Mutating a nanobody against a beta-lactamase

The target was a beta-lactamase from Erysipelotrichales, possibly a single domain of it: MNKKEVKALEMKTKENDLEAIKTLAQAYFNGDGVKKSKGKAIELYTQGAELGDGECAYILGDYYERGLIVRQDYNKSRHFYMIAAKAHHPKATYKMGYYLEYGYGIYKDEKEAQKYYEEAKKLGYHA

The starting nanobody was: QVQLQESGGGLVQPGGSLRLSCAASGTTRKLLDLGWYRQAPGKERELVASINYFGEAAYAESVEGRFTISRDNVKNTLYLQMNSLKPEDTAMYYCRDRLRGSWGQGTQVTVSS

Structure prediction before any mutation:
């Protein structure tokens, strides 16, 4: 990706263009046409997730779950997985079921977990 | 309870390779979110690689591009392929279900010229 392409994406992210946000976040994460910056990638993914984008929210949920890029935090992980689940992200919907079943960042609730697992299946995720 | 046993450690020269194995026994339950941790002398344990239920792997920056985590669901075994080993990789290595489980005894990896 060249400098003109990066500049164009930056302008579109200021307009809350979700595809530009995701493309530029991935570019910062990989150092594609920009200096690699996990911090800038996280800022952009956070912007996309707060706009309701399921992919951005799923990625942040995974980051906070693993704790390799940010400090591990099950409460933040659950928060972002819920945003992604509301956007009908199949894997995030499954993860909400998993968190409820095992009580990660939320009280255990097996009945509610089962509702999430069934919804994930309807969304196209098959375990 | 799930029992996880690490193996495959040893003494290797810088630039060498090792493949660690983590065998599950005592249960038929699926291993859901698996990780390899390491602890160097005088340091805290750190996660170096993980693989989630969907098969999505992630790595600590210090090992990315050199280590590969994988699992064999038929054998119920987790692997860590370690290439281009450095003296800084010297540590006791542990496998664990990241969301629960006790620490095992681990397997020692020593990278020494």

Nothing was measured in a lab: all structures were predicted, and each effect was judged from a computed assessment of the interface. Residues are numbered sequentially along each chain, not by an antibody scheme, and belong to the binder unless marked as the target's.

The nanobody sat on a largely helical surface rich in tyrosines and charged side chains. In CDR2, F54 nestled among target Y58, K91, Y94, K95 and Y125, E56 formed a salt bridge with target K91, and S50, N52 and A58 gathered around target R66. In CDR1, D33 paired with target K95. In CDR3, R98 met target E65 and R66, while L99 lay against target Y74, Y98 and Y104. This design was the first baseline, and each mutant was built on the best design so far.

1. F to V at position 54, with L to D at position 99, scored below the baseline. The nanobody shifted, leaving V54 against target I59 and D99 paired with target K91. Shrinking one hydrophobic anchor and charging another probably cost it its seat among the tyrosines.

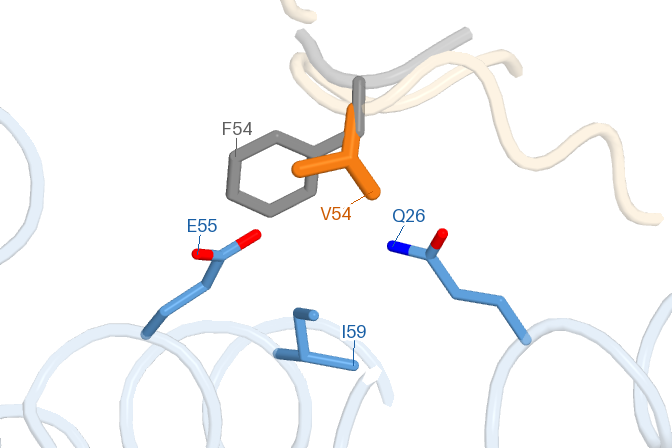
F to V at position 54 near target Q26, E55 and I59, with the old binder laid onto the new pose (old side chain gray, new orange, target blue). Each close-up shows one of several predicted models, with close polar atoms joined by dashes; a bond that most other predictions lack is treated as absent in the text.

2. A mutant carrying N to W at position 52 and R to T at position 98 scored far below the baseline. Both original residues had leaned on target R66, and R98 had hydrogen-bonded to the backbone of target E65. No reliable placement emerged, so crowding by tryptophan was only a possible cause.

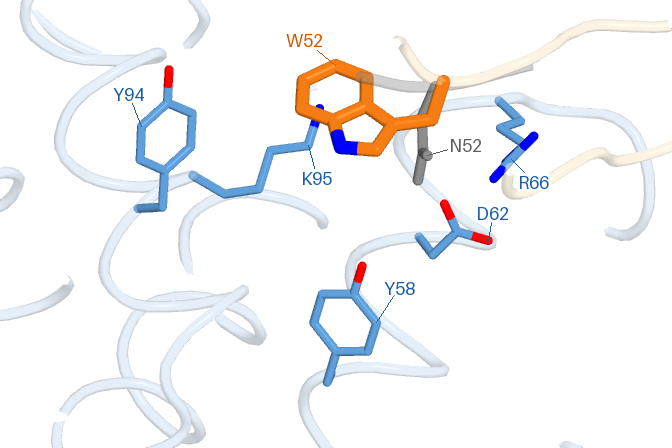
N to W at position 52, overlaid on the earlier pose near target D62 and R66.

3. With S to E at position 50 and R to V at position 100, the score fell far below the baseline. S50 had hydrogen-bonded to target R66, whereas R100 only grazed target Y104. Glutamate can pair with arginine but may have been too long here; the complex was too uncertain to tell.

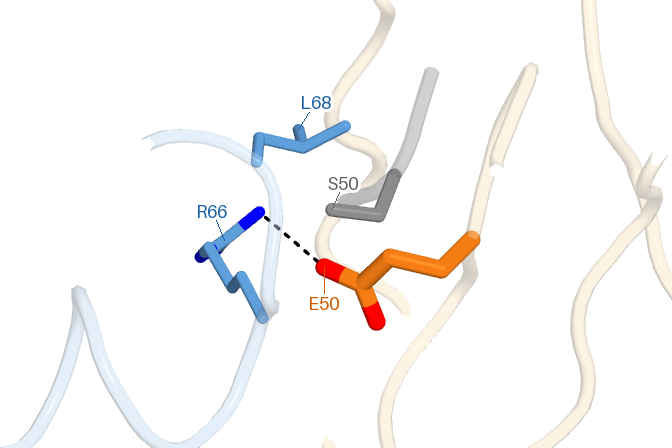
S to E at position 50, beside target R66 and L68.

4. D to R at position 33 plus S to L at position 50 scored far below the baseline. The model found no convincing arrangement. Arginine put a positive charge where D33 had paired with target K95, and leucine lacked serine's hydroxyl for target R66, so either could have hurt.

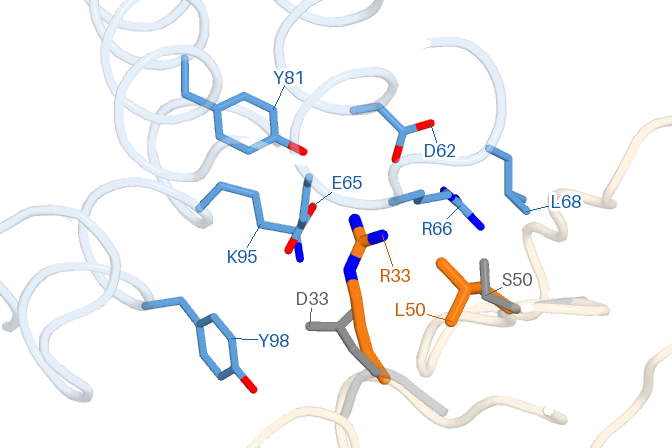
D to R at position 33 and S to L at position 50, overlaid on the earlier pose near target E65, R66 and K95.

5. Combining Y to F at position 53 with E to D at position 56 gave a score far below the baseline. F53 still rested on target Y94, and D56 kept the salt bridge to target K91, but the shorter acid lost its hydrogen bond and packing with target Y58. Reach seemed to matter as well as charge, and a new salt bridge from R98 to target E65 did not compensate.

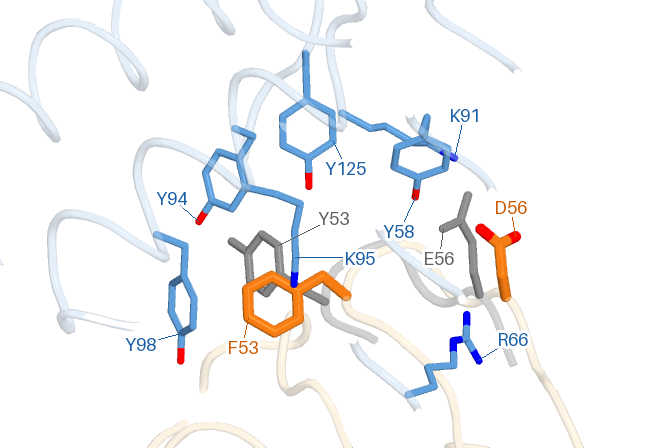
Y to F at position 53 and E to D at position 56, with target Y58, K91 and Y94.

6. G to S at position 55, alongside E to D at position 56, scored far below the baseline. G55 had made no lasting contact, and the mutant could not be placed reliably. The shortened acid was again a suspect, though the loop may also have needed glycine's flexibility.

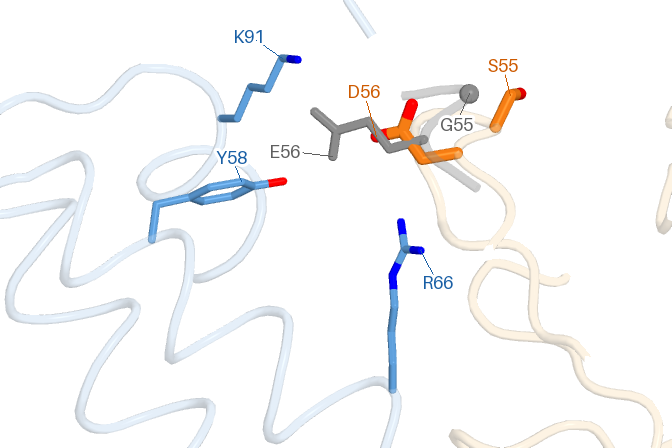
G to S at position 55 and E to D at position 56, with target Y58, R66 and K91.

7. The pairing of E to R at position 56 and Y to F at position 59 scored far below the baseline. Y59 had only brushed target L68. Although the new geometry was unresolved, an arginine at 56 would plausibly have repelled target K91 and R66.

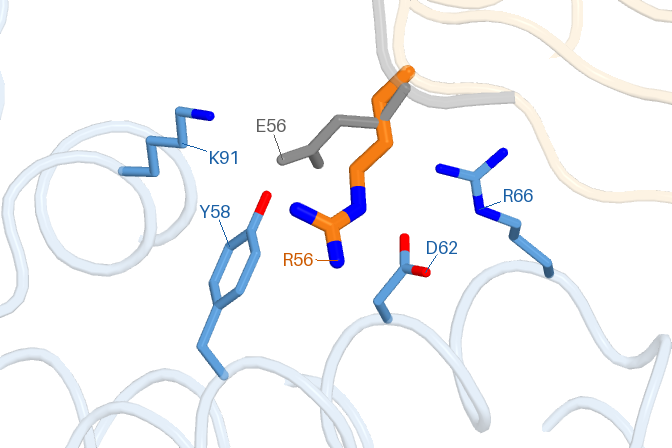
E to R at position 56, overlaid on the earlier pose near target Y58, R66 and K91.

8. D to Y at position 33 and A to S at position 58 together scored far below the baseline. No dependable complex was predicted. Tyrosine removed the charge facing target K95, and serine added polarity where alanine had rested on target R66; either may have contributed.

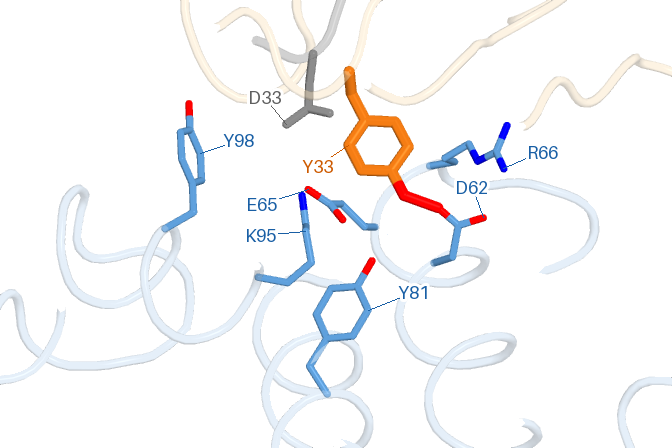
D to Y at position 33, near target E65, K95 and Y98.

9. After I to T at position 51 and A to Y at position 57, the score was far below the baseline. Both original residues had scarcely reached target R66, and the mutant's placement was uncertain, so contacts did not explain the result.

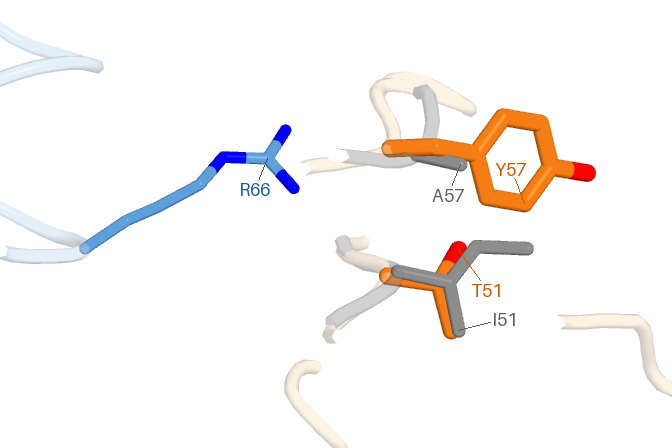
I to T at position 51 and A to Y at position 57, overlaid on the earlier pose beside target R66.

10. R to W at position 98, with L to M at position 99, scored above the baseline. R98 had hydrogen-bonded to target E65 and leaned on target R66; W98 bonded to the former, lay against both and added a backbone hydrogen bond to target Y74. M99 kept leucine's contacts and also reached target E65 and Y99. Fuller packing probably helped, although S50 and A58 each gave up a contact with target R66. Both mutations were carried forward.

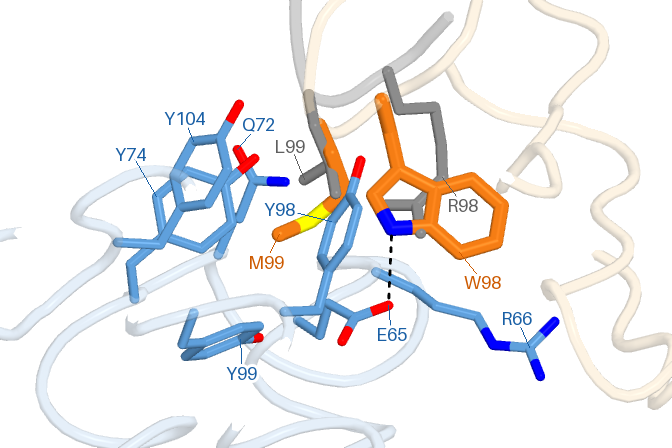
R to W at position 98 and L to M at position 99, among target E65, R66, Y74 and Y99.

11. A mutant with F to Q at position 54 and W to E at position 98 scored far below the new baseline. It had no trustworthy placement. Glutamine removed the ring lodged among the target's tyrosines and lysines, while glutamate may have been repelled by target E65.

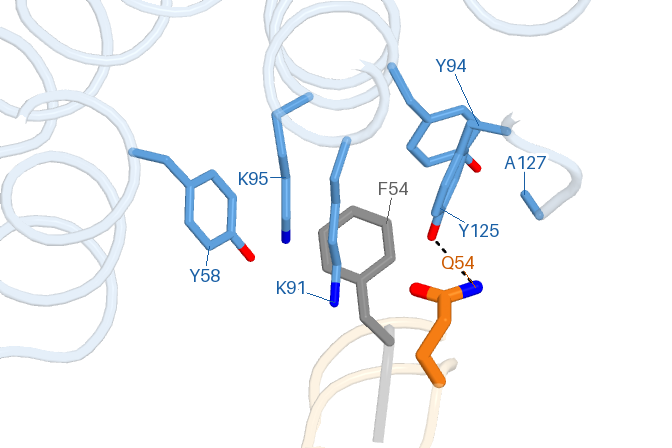
F to Q at position 54, among target Y58, K91, Y94 and Y125.

12. L to R at position 31 plus R to I at position 100 scored above the baseline. R31 lightly touched target Y125 and A127, where leucine had made no stable contact. R100 had been hydrogen-bonding to target Y98 and Y102, whereas I100 merely grazed target Y104. Meanwhile R29 gained hydrogen bonds to target Y98 and Y104 and packed against target Y102, suggesting an indirect benefit as one arginine took over from another. Both mutations joined the baseline.

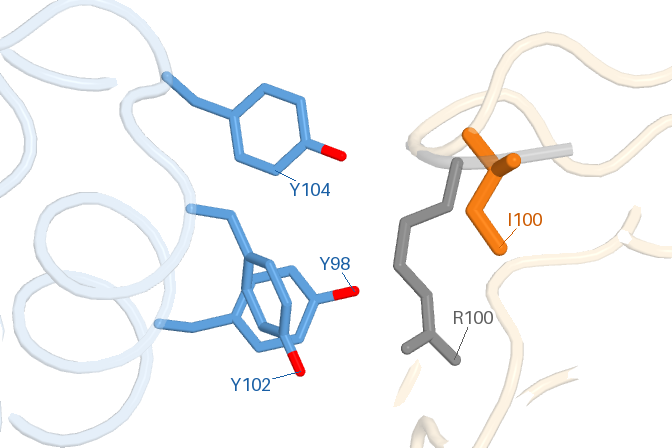
R to I at position 100, near target Y98, Y102 and Y104.

13. With A to S at position 58 and M to L at position 99, the score dropped below the updated baseline. S58 hardly touched target L68, on which alanine had rested. Leucine lost methionine's contact with target Y99, and both it and R29 lost hydrogen bonds to target Y104. A looser fit at either site may have been responsible.

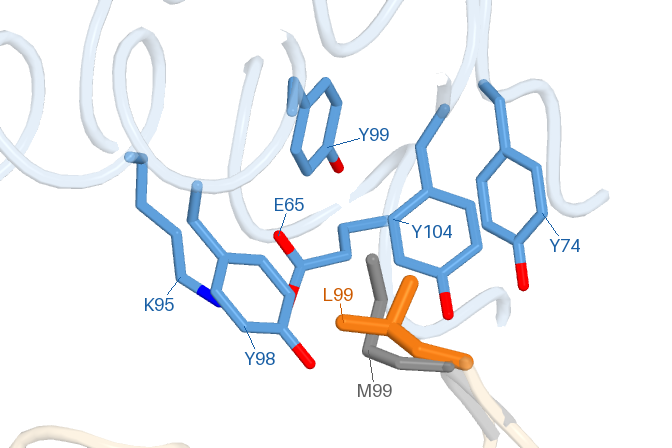
M to L at position 99, among target Y74, Y98, Y99 and Y104.

14. K to F at position 30, joined by E to I at position 56, scored far below the baseline. K30 had hydrogen-bonded to the backbone of target A127, and E56 had engaged target Y58 and K91. Hydrophobic side chains cannot supply those polar links, which may be why no clear binding mode appeared.

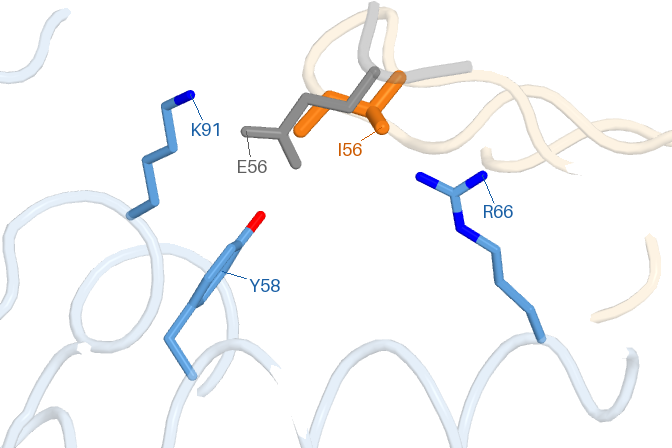
E to I at position 56, with target Y58, R66 and K91.

15. Introducing A to I at position 58 and I to V at position 100 put the score below the baseline. I58 kept alanine's contact with target L68 and added target F29 and Y63, while V100 stayed peripheral. The contacts offered no explanation, showing that more of them need not mean a better score.

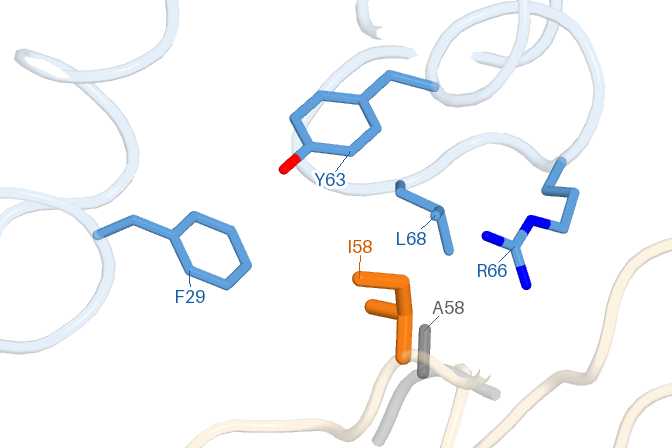
A to I at position 58, near target F29, Y63 and L68.

16. R to F at position 29 and I to Y at position 100 scored far below the baseline. F29 kept none of arginine's hold on target Y98, Y102 and Y104, and Y100 only skimmed target Y102. N52 and Y53 also lost hydrogen bonds to target D62 and Y94. These losses apparently outweighed a new salt bridge between R31 and target E101.

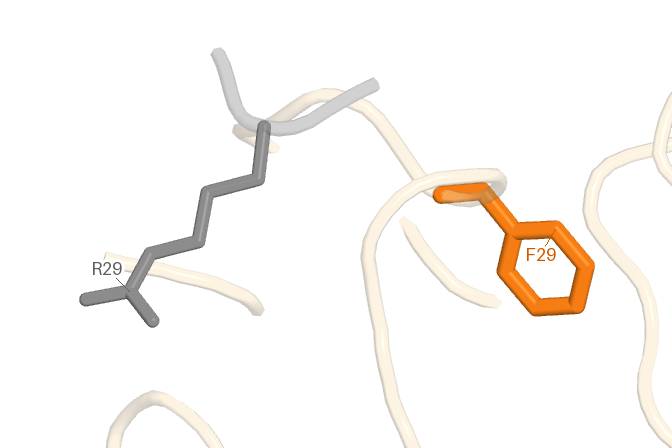
R to F at position 29, with the old binder laid onto the new pose.

17. The mutant bearing I to V at position 51 and F to L at position 54 scored far below the baseline. Position 51 remained marginal to the interface. Leucine retained most of phenylalanine's neighbours but missed target Y58, and N52 lost its hydrogen bond to target D62. The site seemed to need the full ring, though valine may have contributed.

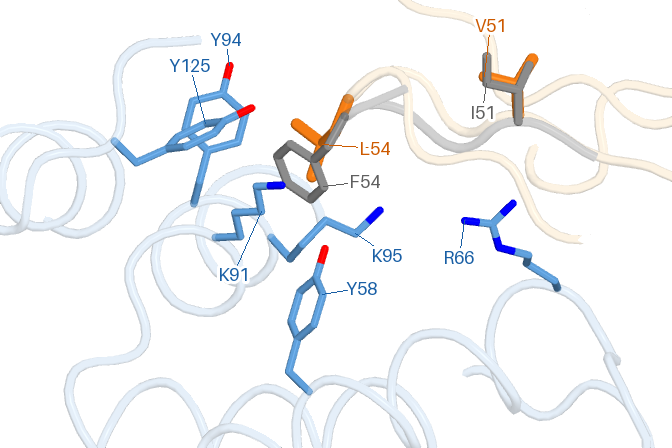
I to V at position 51 and F to L at position 54, with target Y58, R66 and Y94.

18. Y to H at position 53, with Y to E at position 59, scored below the baseline. Histidine still lay against target Y94 but lost the hydrogen bond, and E59 gave up a faint contact with target K38. Hydrogen bonds from R29 to target Y104 and from the S50 backbone to target R66 also vanished, suggesting a wider loosening.

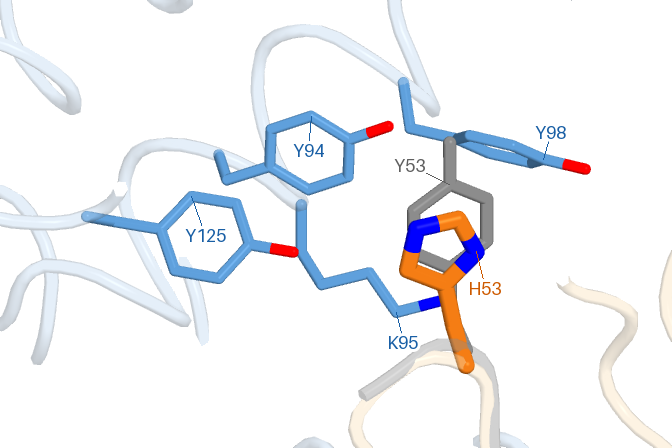
Y to H at position 53, near target Y94, Y98 and Y125.

The best design was mutant 12, which carried R31, W98, M99 and I100 and scored far above the start, with a confidently predicted interface: QVQLQESGGGLVQPGGSLRLSCAASGTTRKRLDLGWYRQAPGKERELVASINYFGEAAYAESVEGRFTISRDNVKNTLYLQMNSLKPEDTAMYYCRDWMIGSWGQGTQVTVSS

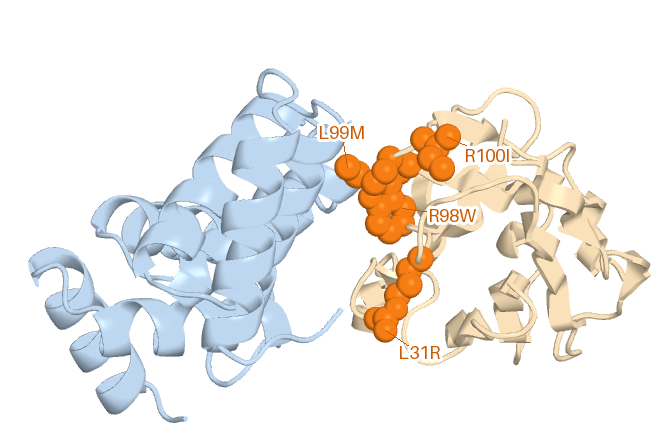
The final complex, with the target pale blue, the binder pale orange and side chains that differ from the start as orange spheres.

Because mutations came in pairs, preferences at single positions remained inferences. The predictions favored keeping the core of CDR2: phenylalanine at 54 among the target's tyrosines and lysines, glutamate at 56 to reach both target Y58 and K91, tyrosine at 53 for target Y94, small polar residues at 50 and 52 around target R66, and alanine at 58. In CDR1, they favored an acid at 33 facing target K95 and arginine at 29 across target Y98, Y102 and Y104. In CDR3, they favored tryptophan at 98 and methionine at 99 against target E65 and the nearby tyrosines, with isoleucine at 100 accompanied by arginine at 31. They argued against shrinking or charging the hydrophobic anchors, shortening or removing the key acids, and adding bulk around target R66.